Shaping a minibinder for a bacterial RloB-like protein

A tryptophan on a helix of the target, a bacterial RloB-like protein, offered its broad aromatic ring amid many charged side chains. An 82-residue helical minibinder was modelled against this surface. All structures and outcomes described here were computed predictions, untested by experiment.

Target sequence: MNIYFLVEGKRTEKKVYPKWLSFLIPKLKRVNTHNQIENNNYYIFSANGFPSLLHNHLPNSVSDINEHSNFDYFVICIDGDDEGVENRRNEITDFMTENEIILNSETKIEIIVQNKCFETWFLGNPKLFKQNPQSESMKEFNQFYNVKTDDPELMEKPIDFDASTSIYHSKYLQEIFWERNINYSKNNPTEVIEEYFVNELIKRNEETGHLKSFKYFIDFCSKIRKETEK

Starting binder: QSLFDRIMELDRDRERDRDRDRDRDRDRLRDLIRQYLNSLDNDRLSERMRQRIQAALDDMDDGDDDDEDHIRYLIYLLRRIQ

Co-folded model of the target and the binder:
Amino acid sequence: MNIYFLVEGKRTEKKVYPKWLSFLIPKLKRVNTHNQIENNNYYIFSANGFPSLLHNHLPNSVSDINEHSNFDYFVICIDGDDEGVENRRNEITDFMTENEIILNSETKIEIIVQNKCFETWFLGNPKLFKQNPQSESMKEFNQFYNVKTDDPELMEKPIDFDASTSIYHSKYLQEIFWERNINYSKNNPTEVIEEYFVNELIKRNEETGHLKSFKYFIDFCSKIRKETEK
Amino acid sequence: QSLFDRIMELDRDRERDRDRDRDRDRDRLRDLIRQYLNSLDNDRLSERMRQRIQAALDDMDDGDDDDEDHIRYLIYLLRRIQ
């Protein structure tokens, strides 16, 4: 089982996914270049955001995969933002069709959409919250939308928030970590890289049905794990 | 003209005039915001608000496709300082 991962961001995704894959698919080992693939390996390459992923990195990744022909999966991990899961998938597949970007027949494509962004999944861990938030900022976030009880993937932004919904989710998460005195950043995604964190997100989905786009990723990992254990 | 007023004026002018160099104006906004932050007394800006502004500025210095989104967030924060 060999997998080529193309991820949207060079910071959070490239630091978090290797840790999570080590917990979810323990036999799948990272290699540093796409031509080092042998058996039960993955390569991970990061774009610089969605426009660059689609126009620059996707064609190059397909070319790399086709040159070596030993990848079982091409997995694309991108934020849904305000487009949604299905529209993001269609943007990729339509772009490939319109530009004649053809993946070899031996490699399956999988499109993992982080709805609405990667930090949206992290907001699903209810153990991050203090029972009584002390900062006015945390009270404002909770009063508008309480991610401890309500599905973070359904959270909109306040009308007066000028930045994107993805920034709103990421700043909500930052405030939660600051309330806990946890020094989280995109360059240092502490806490979220721990095995217990992934297990809490799985538990959140099992108990509530929240985090449906996260469940899609977990179900894919479970399928791959079974293949690597054969 | 205060630094705050200069920041808000440049932001409005950037949004109105499609012929402006967006990258240059974005860099000018970042520099003015950093200058404004450095000019504020510690008593006028809470430690956490300073952390929020600095974190957003640091995200811009990494030079990804989301720099405009970080500017929008910085402008949002500055309006709340008042």

On binder helix 3, R48, Q51 and R52 surrounded that tryptophan, W178, while D59 and D62 paired with target R11. On binder helix 4, D69 hydrogen-bonded to target S164, and Y73 and Y76 rested against target F161. Each design was made from the best so far, called the current lead, which at first was the starting binder.

Given R48Y+Q51F+R52V, the binder was predicted to bind far worse. Both new rings reached target W178, but the short valine gave up the arginine's contact with it and its salt bridge to target E175. Aromatic bulk apparently could not replace the long, polar side chains.

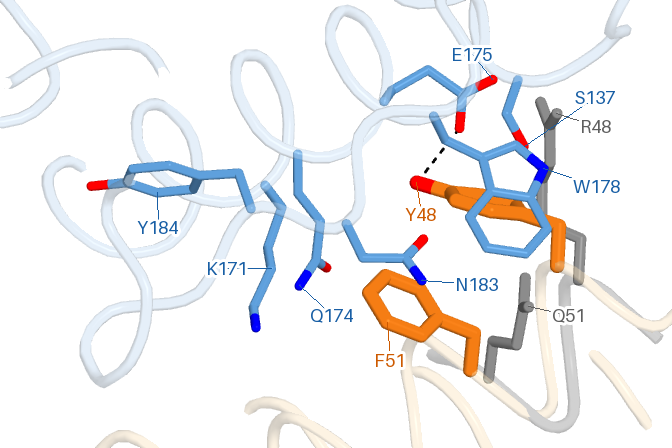
R48Y+Q51F near target E175 and W178, with old side chains gray, new ones orange and target residues blue. Throughout, dashed lines are the polar contacts of just the one model drawn; only those that persist from model to model count as bonds in the text.

R48W+R52E+R80Y, placed in the current lead, shifted predicted binding very unfavorably. No reliable pose emerged to explain why, although replacing R52 with glutamate plausibly turned attraction to target E175 into repulsion.

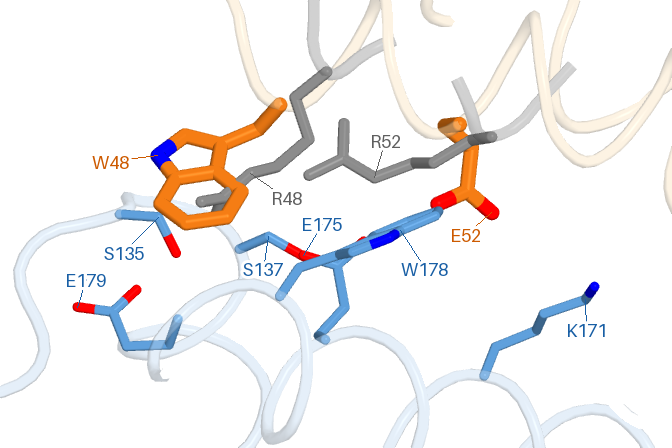
R48W+R52E overlaid on the lead's pose, near target E175, W178 and E179.

The binder bearing Q1M+Q35E+R52M+R80K was expected to stick about as well as the current lead, and was set aside. Positions 1 and 35 made no lasting contact, and K80 preserved a salt bridge to target E140. M52 lost the bridge to target E175 but still lay against W178, suggesting that a long, nonpolar stretch of side chain mattered more here than positive charge.

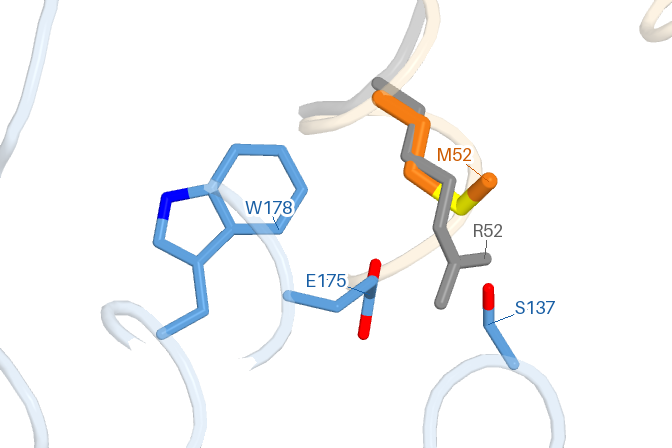
R52M with target S137, E175 and W178.

With R48K+D59E+D64T+R80E, the binder was predicted to bind much as before, so the lead stood. K48 paired with target E175 and E59 with target K171, conserving both charges. Positions 64 and 80 lost their salt bridges, which therefore seemed dispensable.

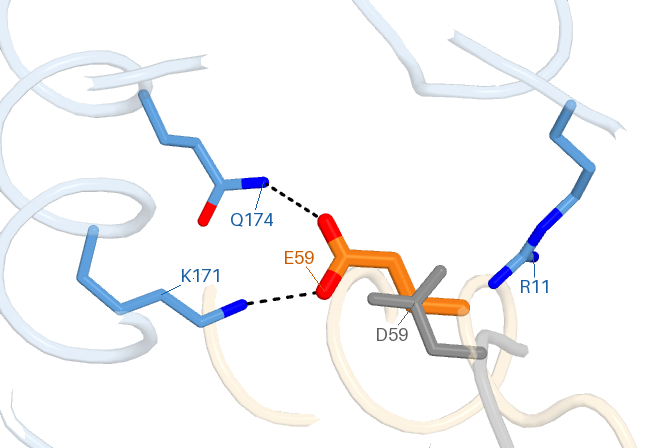
D59E with target R11, K171 and Q174.

Introducing Q51Y+D59Y+D69T+Y76L weakened computed binding greatly. The binder could not be placed with confidence. The edits removed an acid serving target R11 and K171 and a ring beside target F161, but no single cause could be separated.

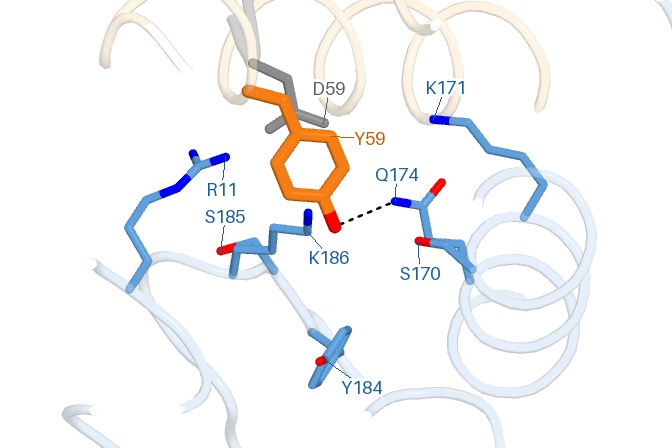
D59Y with target R11, K171 and Y184.

The design carrying D59E+D62Y+D65N+D69Y was predicted to hold far less well than the current lead. It too lacked a dependable pose. Since D59E had been tolerated earlier, the loss of the other three aspartates was the likelier cause.

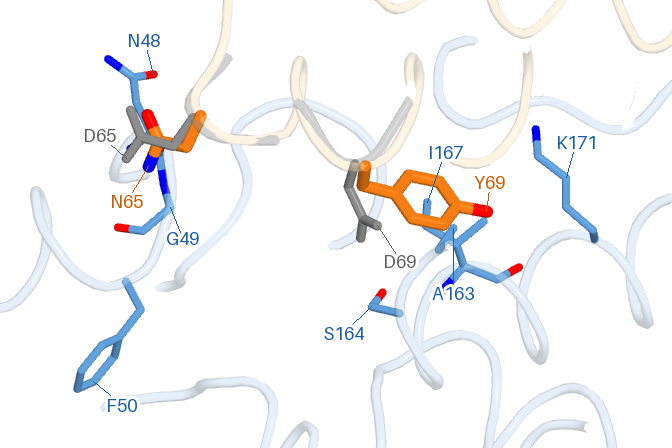
D65N+D69Y overlaid on the lead's pose, near target N48, S164 and I167.

Given E15R+D59E+D64Y, the binder was predicted to bind better, and this design became the current lead. R15 reached from helix 1 to pair with target D162, E59 retained target K171, and Y64 lay against target K10 and N48. In the binder's loop, D65 exchanged its earlier contacts for salt bridges to target R11 and K186. Better charge matching may have helped, though no edit was isolated.

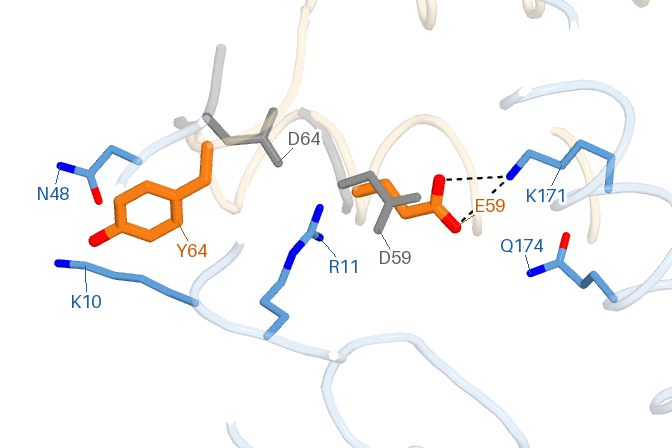
D59E+D64Y with target K10, R11, N48 and K171.

R15N+R52S+D69Y+Y76R, placed in this new lead, shifted predicted binding unfavorably. The binder adopted a different pose, with Y69 against target F45 and H57, and R76 paired with target D64 and E67. These contacts apparently did not repay the loss of those at target D162, S164, F161 and W178.

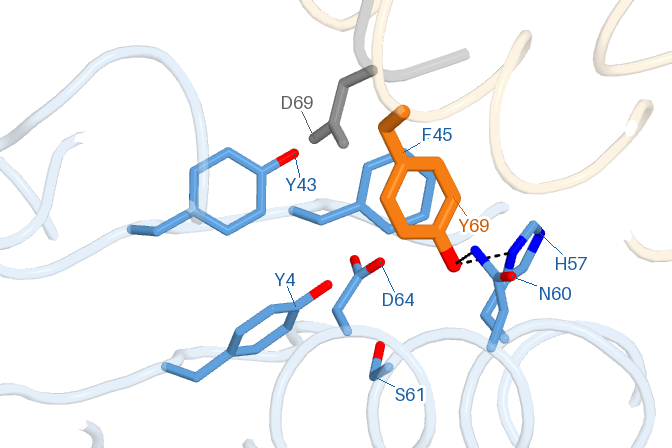
D69Y with target F45, H57 and N60, the previous binder overlaid on this design's pose.

The binder bearing E59D+D65L+R80N was expected to stick less well than the current lead. The shorter D59 paired with target R11 instead of K171, while L65 and N80 lost their partners. Since position 80 had given up its bridge harmlessly before, the changes to the acids were the more probable cause.

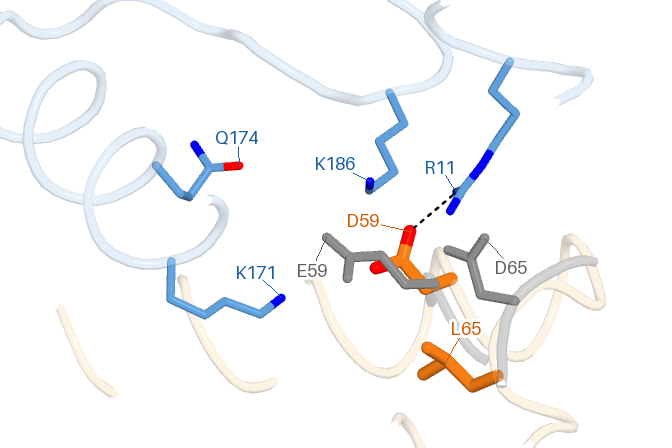
E59D+D65L with target R11, K171 and K186.

With R52N+A55T+Y76E, predicted binding was far worse. The pose shifted, and both N52 and T55 left target W178. E76 hydrogen-bonded to the backbone of target D162 but brought two negative charges together, probably a poor exchange for a ring against target F161.

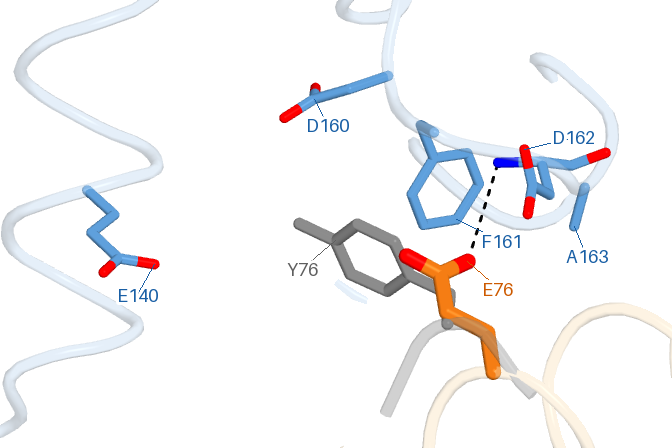
Y76E with target D160, F161 and D162.

Introducing A55R+D62G+D69Y+Y76Q lowered computed binding sharply. Without a trustworthy pose, contacts could not explain the result. Glycine did remove an acid facing target R11, and it generally destabilizes helices.

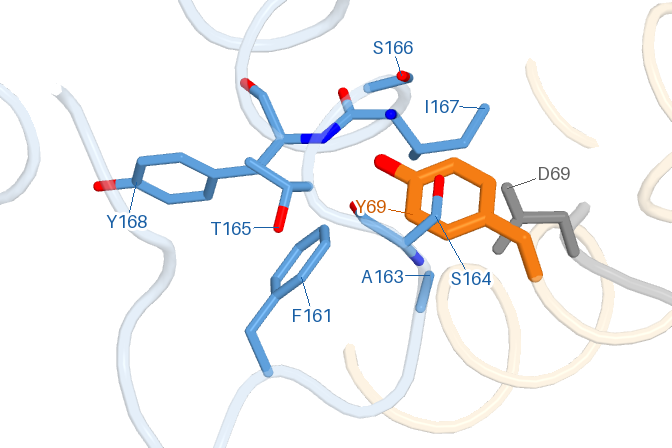
D69Y overlaid on the lead's pose, near target F161, S164 and I167.

The design carrying Y64N+D65S+R72I+Y76K was predicted to hold far more weakly than the current lead. N64 lost the tyrosine's packing, and S65 the bridges to target R11 and K186. K76 paired with target D162 but left F161, while binder positions 15 and 72 lost their own bridges to that aspartate. The new charge pair seemed inadequate compensation.

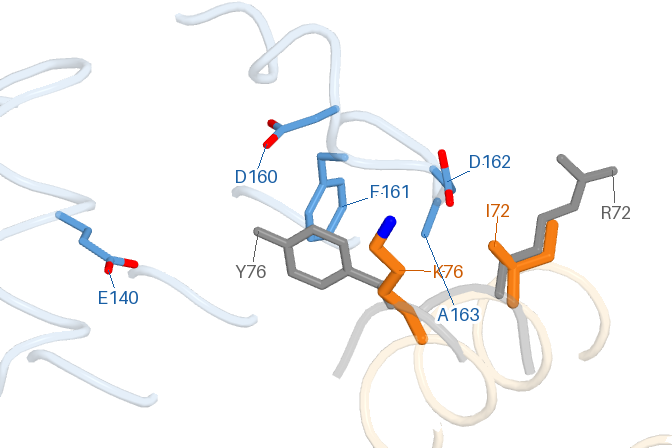
R72I+Y76K with target F161, D162 and A163.

Given D62R+Y64F+Y76L, the binder was expected to bind worse. F64 packed as the tyrosine had, and L76 still touched target F161. R62, however, lost target R11 and N187, and binder D65 lost its salt bridges. Reversing a charge beside the target's arginine was a plausible cause.

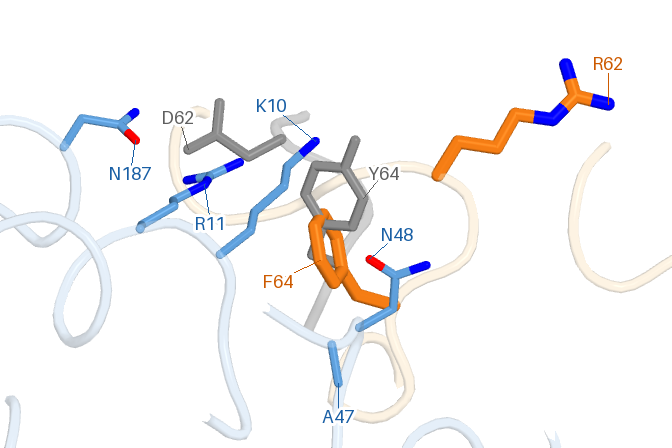
D62R+Y64F with target K10, R11, N48 and N187.

A55S+Y64D+H70I+R80K left predicted binding about where it was, and was not carried forward. The small S55 stayed against target W178 and hydrogen-bonded to target Q174, D64 paired with target R11, and I70 only grazed the surface. Binder R15 and K80 made no salt bridges, so those links were either minor or offset by the gains.

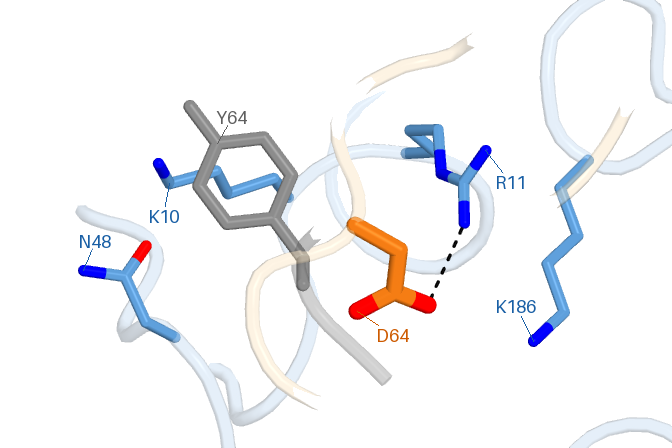
Y64D with target K10, R11 and N48.

The binder bearing D62T+D65P+R72H was predicted to stick less well than the current lead. T62 hydrogen-bonded to target R11, P65 merely brushed it, and H72 still lay against target D162 and A163. All three positions had lost salt bridges, suggesting that proximity could not replace complementary charge.

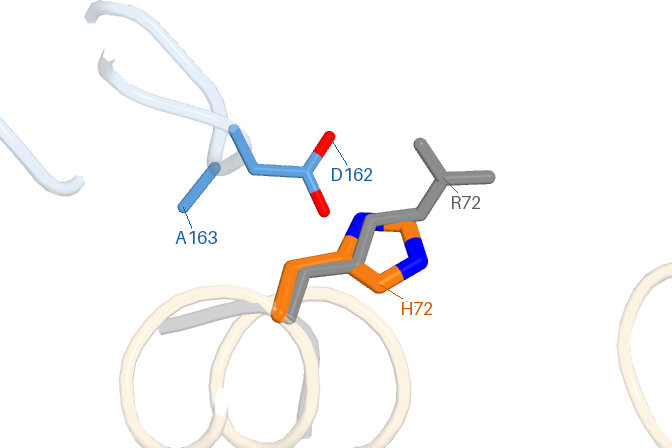
R72H with target D162 and A163.

With R26I+D62E+Y76W+R80V, the binder was predicted to bind better, and all four edits were kept. E62 preserved the negative charge and the links to target R11 and N187, while W76 offered target F161 a larger ring. Neither I26 nor V80 made lasting contact. Elsewhere, binder G63 gained a backbone hydrogen bond to target R11, and Y64 settled against target I167. The broader ring and longer acid were plausible contributors, but their effects were not separated.

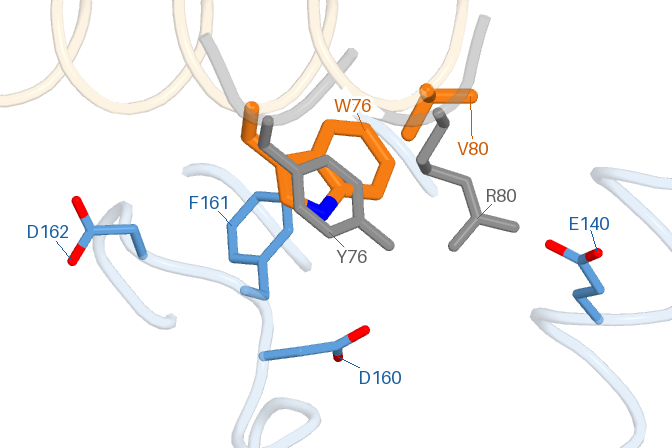
Y76W+R80V with target E140, D160, F161 and D162.

This design was the best overall, with a confidently modelled interface and far better predicted binding than the start. It carried E15R+R26I+D59E+D62E+D64Y+Y76W+R80V.

Final binder: QSLFDRIMELDRDRRRDRDRDRDRDIDRLRDLIRQYLNSLDNDRLSERMRQRIQAALDEMDEGYDDDEDHIRYLIWLLRVIQ

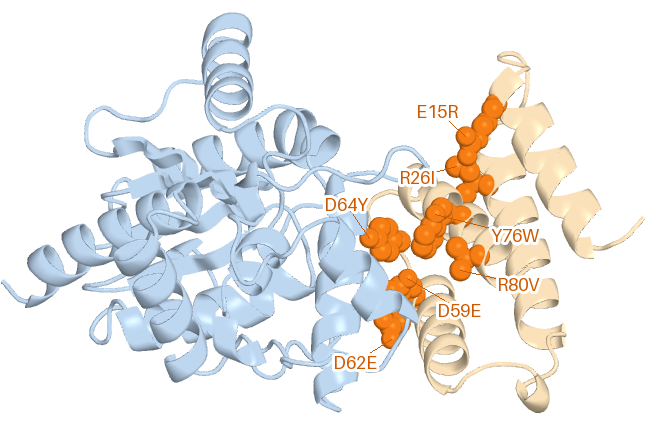
The whole final complex, with the target pale blue, the binder pale orange and side chains differing from the start as orange spheres.

The predictions favored matching three parts of this target. Around target W178 and E175, they favored a positive side chain at binder position 48, a long one such as arginine or methionine at 52, and a small one at 55. Toward target R11 and K171, they favored acids at binder positions 59, 62 and 65. Along the target's F161 to I167 stretch, they favored a large aromatic at 76, aspartate at 69 for hydrogen bonding to target S164, and arginines at 72 and perhaps 15 facing target D162. Binder Y73 also packed there but was never varied, while positions 64 and 80 accepted varied chemistry.

Because edits always came in groups, these preferences remained inferences. The predictions consistently disfavored designs that put aromatics at binder positions 48 or 51, removed the negative charge at 62, 65 or 69, or gave up the ring at 76.